A phenylalanine on a loop, beside a helix rich in leucine, tyrosine and lysine, marks this binding site on the UPF0102 protein THEYE_A1950 from Thermodesulfovibrio yellowstonii. The starting design was an 87-residue helical minibinder. All structures here were predicted, and every change in binding reflects a computer's assessment of them, not a measurement.

Target: MARIELGKEGEKLAIDYLLTKGYKILEKNFRTPFGEIDIIAKDGNFIVIIEVKRRLSDKFGKPELSVNYTKQQKLKKLALYYISMLKKEYPVRFDVIAINDKKIEHIENAFF

Starting binder: QMNLYQRMLNKFATGPGPIVKATVIILVVLGDVEEAREYISGLNRKDLDAAEDVLKQILNSEEYKELSKENQRKAKLYLKIVREAKQ

This is the structural model for those sequences.
Amino acid sequence: MARIELGKEGEKLAIDYLLTKGYKILEKNFRTPFGEIDIIAKDGNFIVIIEVKRRLSDKFGKPELSVNYTKQQKLKKLALYYISMLKKEYPVRFDVIAINDKKIEHIENAFF
Amino acid sequence: QMNLYQRMLNKFATGPGPIVKATVIILVVLGDVEEAREYISGLNRKDLDAAEDVLKQILNSEEYKELSKENQRKAKLYLKIVREAKQ
Repeated sequence: MARIELGKEGEKLAIDYLLTKGYKILEKNFRTPFGEIDIIAKDGNFIVIIEVKRRLSDKFGKPELSVNYTKQQKLKKLALYYISMLKKEYPVRFDVIAINDKKIEHIENAFF
Repeated sequence: QMNLYQRMLNKFATGPGPIVKATVIILVVLGDVEEAREYISGLNRKDLDAAEDVLKQILNSEEYKELSKENQRKAKLYLKIVREAKQ
């Protein structure tokens, strides 16, 4: 199974989950000069930056749920770039969706 | 922090070259010097002008006073780098 197709499957699972929770999907795979955001969604007034993490098999256990400092700084730059296009201040939240096989764990406010 | 940065973007990433201006602001508040050098090195003259303009606006702003000392230092350094690239 190709990594690209497995990534699309994981992204679809995350999006379907978010939609069932009442989120609005604003962007998928949003590209910036600083990198790419997996999913941008809206939950109430919050702009939610979502990192999707997945495991390809149970052999390796659950995905790492934390986001290291370097990645946190990257995601903050990406969020700020997206928001610069909106011309209004929004509260921002950073979430992780972890997928182990077909099980989803959603960590709201994974970092600040 | 994010409110300050969003306010800076809304206030200063305007006029000619708004994407370059936004990118420069983000490099000041959240980027590192190596990222900024690489970005600036790839700018054409028009974009270097936009970068210089926004950095001067930042340095003369009230928002500058709210930045950390590190971010203040980066703003000054990036202006120097932009001016050197324009020589």

That phenylalanine was the target's F34, and the neighboring helix carried K76, K77, L80, Y81, I83 and S84. The binder met the site with its first two helices and a salt bridge from its third. Below, swapped residues are always the binder's, and the residues they touch are the target's.

The first mutant combined A22Y and L30V in helix 2, where A22 grazed S84 and L30 rested against K76, K77 and L80. The pair was predicted to be severely damaging. No reliable complex emerged, so crowding by the tyrosine and lost reach with the valine both remained possible causes.

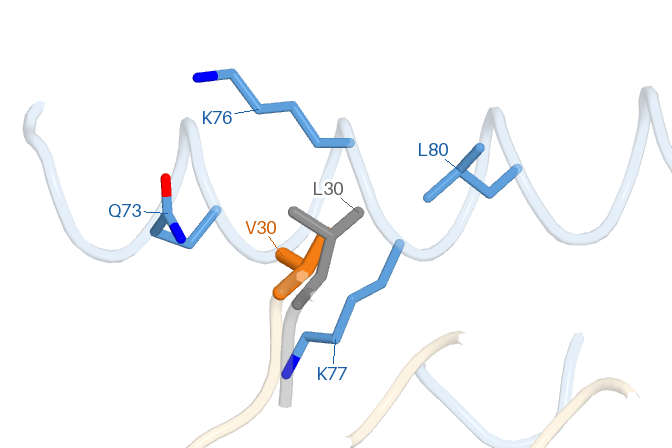
L30V near target Q73, K76, K77 and L80, with the old side chain gray, the new one orange and the target blue. Each close-up shows one of several predicted models, with close polar atoms joined by dashes; the discussion ignores those that don't recur across predictions.

L30K, again made on the starting design, put a positive charge in place of the leucine touching K76, K77 and L80. It was a far poorer predicted binder and could not be placed with confidence. Repulsion from the two target lysines was a plausible reason.

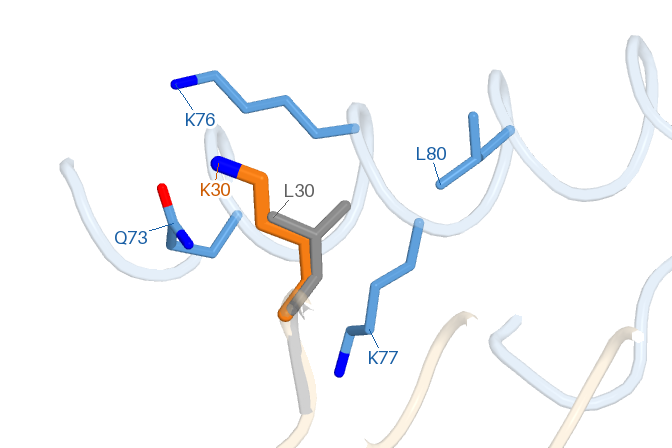
L30K laid onto the earlier pose, near target K76, K77 and L80.

Next, I26F accompanied L30F. In helix 2, I26 sat among F34, K77, L80 and Y81, one turn from L30 and its partners K76, K77 and L80. The swaps were predicted to diminish binding sharply, leaving no trustworthy pose. One ring, or the two together, may have been too bulky.

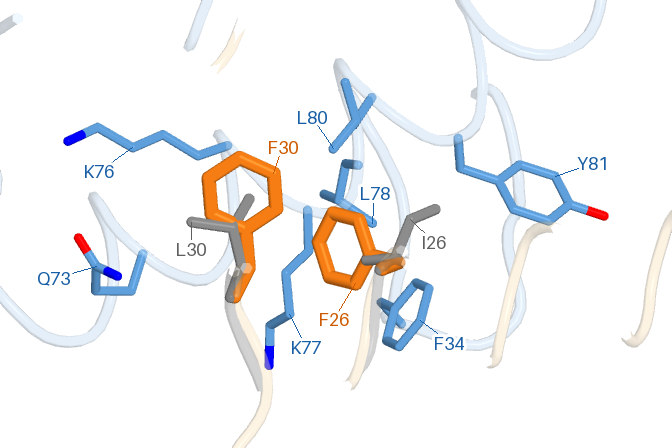
I26F and L30F laid onto the earlier pose, near target F34, K76, K77, L80 and Y81.

I19E introduced an acid early in helix 2, where the isoleucine only brushed Y81. This was predicted to be advantageous, and the mutant became the best design so far. The glutamate also just brushed Y81, so contacts did not explain the gain, though a polar group may suit this peripheral spot near a lysine-rich surface.

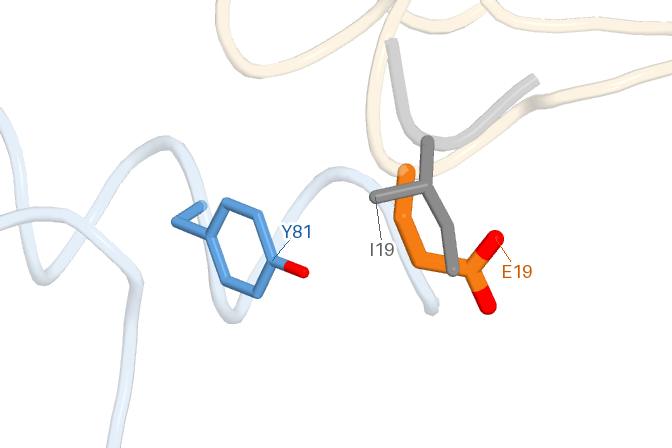
I19E beside target Y81.

On that background came M2I and E19F, replacing a helix 1 methionine that lay against L80 and the glutamate near Y81. The result was a poorer predicted binder. I2 still reached L80 and F19 pressed against Y81, so extra contact did not ensure improvement. Either swap could have been responsible.

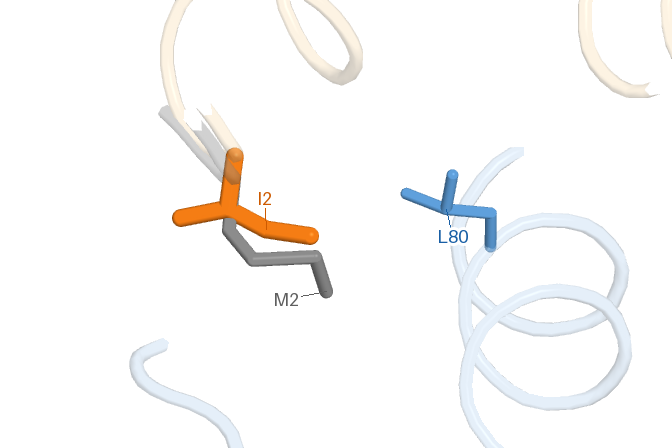
M2I beside target L80.

Y5I removed a helix 1 ring that leaned on L80. It was predicted to diminish binding. The isoleucine still touched L80, but Q6 lost its contact with E89 and its hydrogen bond to the Y90 backbone, and L30 lost K76. A large ring here may help seat the whole binder.

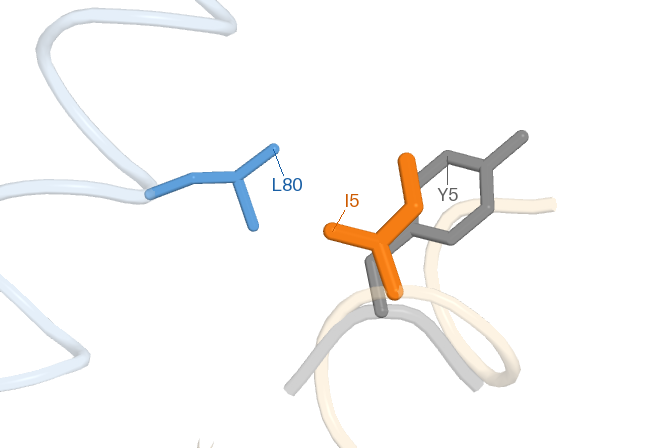
Y5I beside target L80.

With I26E, an acid replaced the isoleucine nestled among F34, K77, L80 and Y81. The swap was predicted to be highly damaging, and the binding arrangement became uncertain. Burying a charge among greasy surfaces probably cost more than nearby K77 could repay.

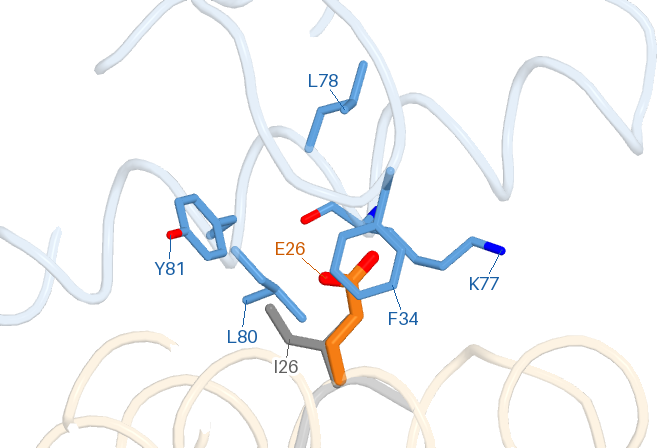
I26E laid onto the earlier pose, near target F34, K77, L80 and Y81.

L30I and E35Q changed the leucine against K76, K77 and L80 and the helix 3 glutamate that formed the salt bridge with K77. This mutant was a poorer predicted binder. I30 kept those contacts and added Q73, while Q35 touched F34 and hydrogen bonded to K77. Losing the charge pairing may have hurt, as may isoleucine's different branching.

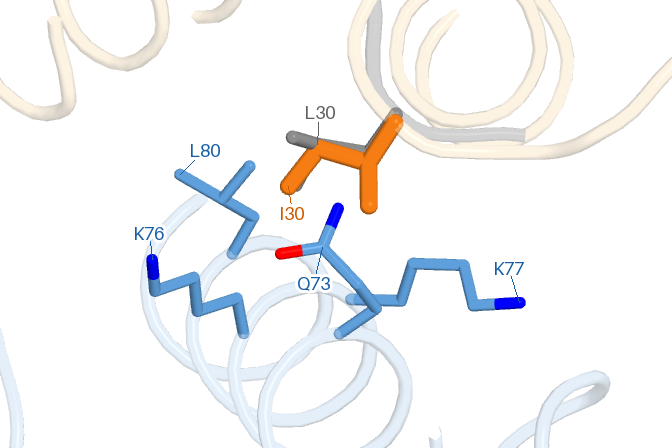
L30I near target Q73, K76, K77 and L80.

L30K was then tried in the design carrying E19, again replacing the leucine that met K76, K77 and L80. It was predicted to diminish binding greatly. This time a pose was available: K30 hydrogen bonded to Q73 and lay along K76 and K77 but missed L80, while E35 gained contact with F34. The new bond apparently could not offset lost hydrophobic contact and neighboring like charges.

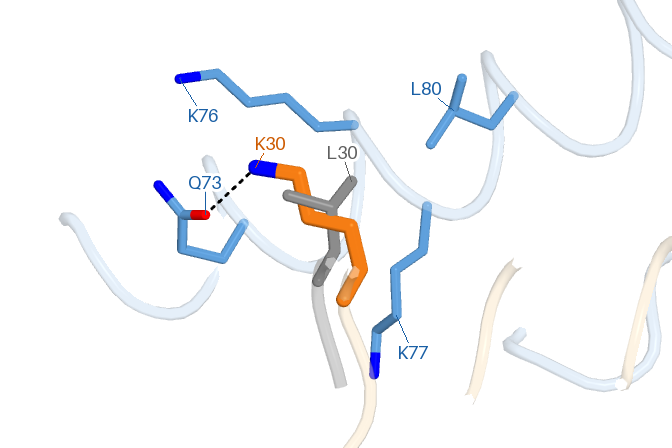
L30K near target Q73, K76, K77 and L80.

Another mutant joined Q6E with G31W. In helix 1, Q6 touched I83 and E89 and hydrogen bonded to the Y90 backbone, while G31, in a loop, skimmed K77. Together they were predicted to be very damaging, with no dependable pose. An acid beside E89 or a bulky ring in a glycine turn could each explain that.

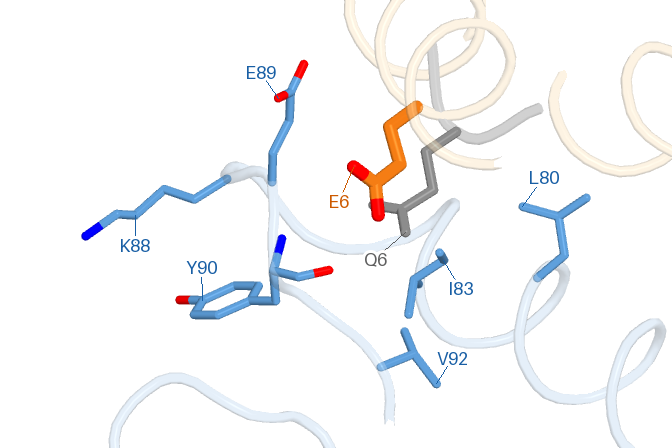
Q6E near target I83, E89 and Y90.

N10F and P18R followed. N10, in helix 1, lightly touched the loop from L86 to E89, and P18, in helix 2, had no lasting partner. The pair was predicted to boost binding, giving a new best design so far. F10 spread across I83, L86, K87, K88 and E89, and R18 hydrogen bonded to the S84 backbone. Both plausibly extended the interface, but their shares could not be separated.

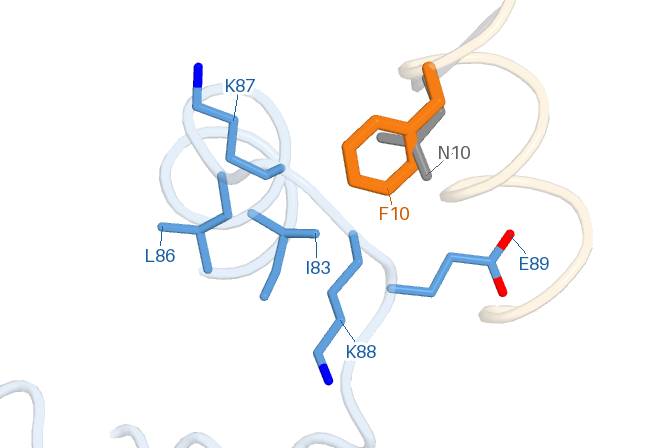
N10F near target I83 and the loop from L86 to E89.

S41K altered a helix 3 serine with no consistent target contact. It was predicted to be tolerated, with essentially no change, and was not kept. The lysine found no partner either, probably lying too far from the interface to matter.

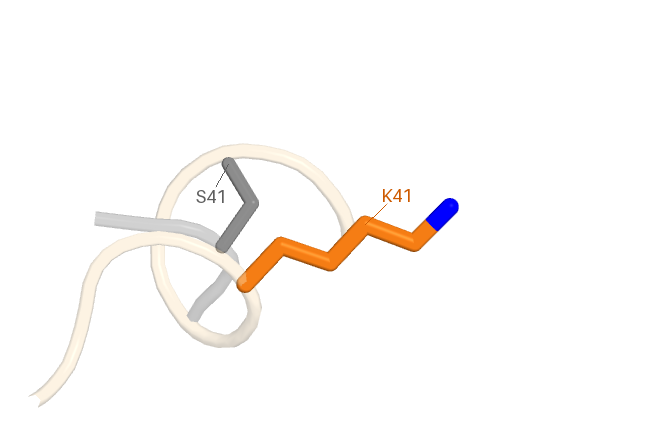
S41K, with no target residue close enough to draw.

In the next mutant, L9N replaced a helix 1 leucine touching L80 and S84, and E35D shortened the acid paired with K77. It was a much poorer predicted binder. D35 kept the salt bridge, but N9 touched only S84, and F10 lost I83 and L86. This pointed toward lost hydrophobic packing at position 9, without clearing E35D.

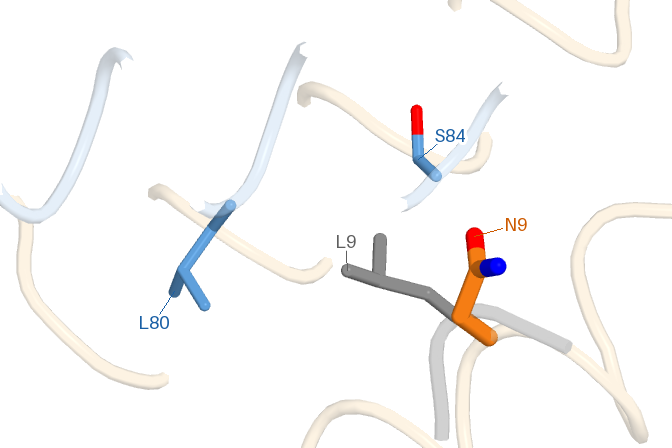
L9N near target L80 and S84.

R18E reversed the charge of the arginine bonded to the S84 backbone, while L27V shortened a helix 2 leucine lying against F34. The combination was predicted to be damaging. E18 formed a salt bridge with K87 and V27 still met F34, yet F10 lost I83 and L86, and T23 lost P33. The binder may have shifted at the expense of its packing.

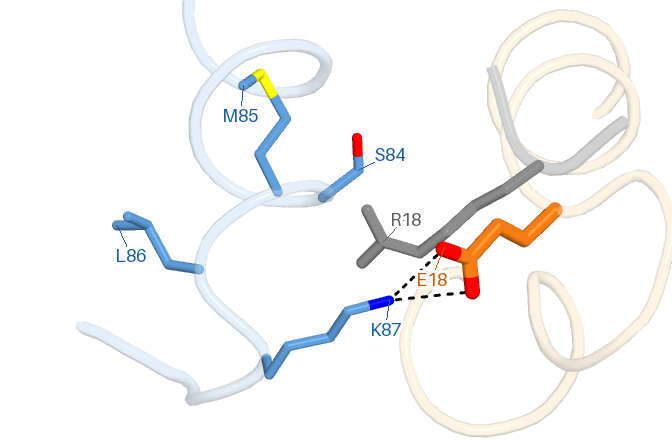
R18E near target S84 and K87.

I26V trimmed one carbon from the side chain surrounded by F34, K77, L80 and Y81. It was predicted to diminish binding. Valine no longer reached Y81, and M2 lost L80, suggesting that this hollow needed isoleucine's full length.

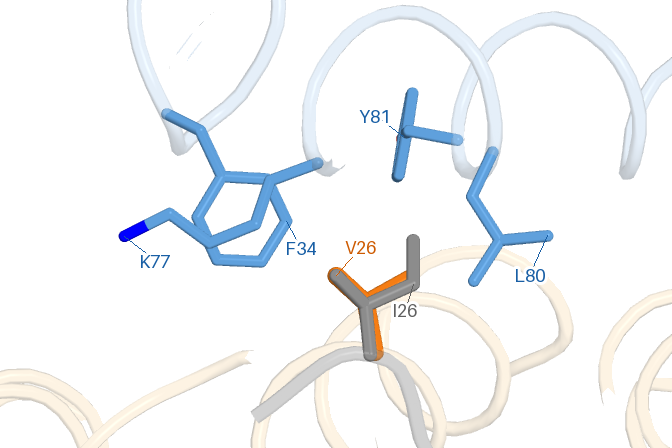
I26V near target F34, K77, L80 and Y81.

L30F, on its own, set a ring where leucine met K76, K77 and L80. The swap was predicted to be tolerated, about level with the best design so far, which stayed in place. F30 kept all three contacts, although T23 lost P33 and F34. That made I26F the likelier culprit in the earlier double phenylalanine mutant, though the backgrounds differed.

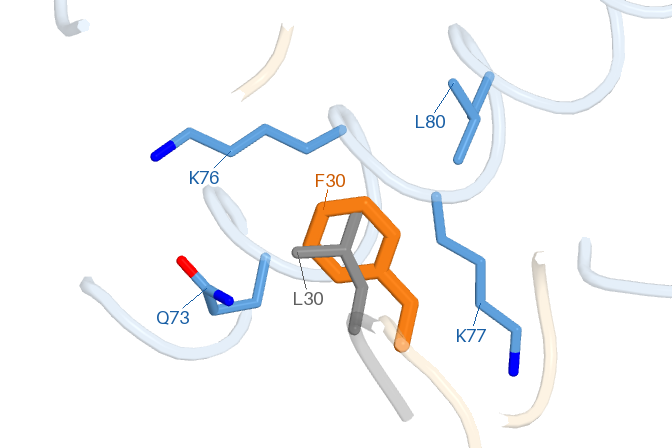
L30F near target K76, K77 and L80.

Y5W enlarged the ring against L80, and T23I replaced a helix 2 threonine touching P33 and F34. This mutant was a better predicted binder, and both swaps were kept. W5 stayed on L80, while I23 met Y81 instead of the loop. M2 also reached V92, and E19 now lay against Y81 and hydrogen bonded to it. The two helices may have settled more snugly, though neither swap could be credited alone.

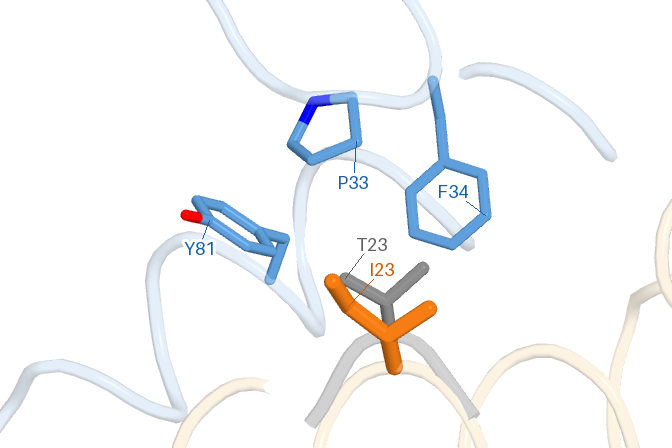
T23I near target P33, F34 and Y81.

That mutant was the best overall, carrying Y5W, N10F, P18R, I19E and T23I. It was a far better predicted binder than the start, with a confidently modelled interface.

Final binder: QMNLWQRMLFKFATGPGREVKAIVIILVVLGDVEEAREYISGLNRKDLDAAEDVLKQILNSEEYKELSKENQRKAKLYLKIVREAKQ

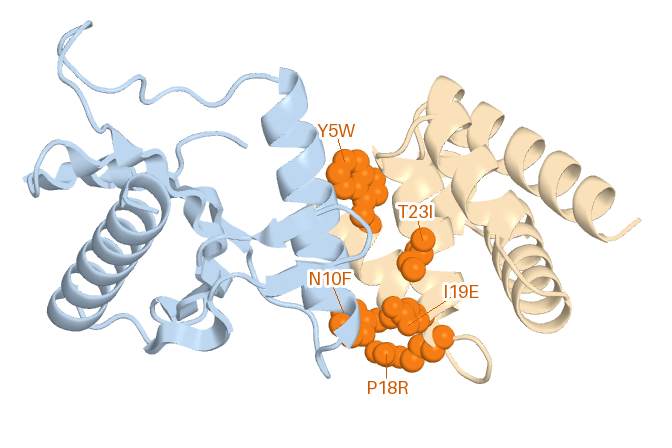
The final complex, with the target pale blue, the binder pale orange and side chains that differ from the start as orange spheres.

Overall, the predictions favored a hydrophobic surround for the target's L80, supplied by binder positions 2, 5, 9, 26 and 30. They favored a large aromatic at 5, leucine at 9, isoleucine at 26, and leucine or phenylalanine at 30, with L27 covering the target's F34. Around this core, the favored design had phenylalanine at 10 against I83 and the following loop, arginine at 18 for the S84 backbone, and glutamate at 19 and isoleucine at 23 for Y81. It retained Q6 for the Y90 backbone and E35 for K77. Many of these preferences rested on paired swaps and were therefore less certain. The clearest things to avoid were an acid at 26, a lysine at 30 and smaller side chains at 5 or 26, and new polar bonds were not predicted to compensate where core packing was lost.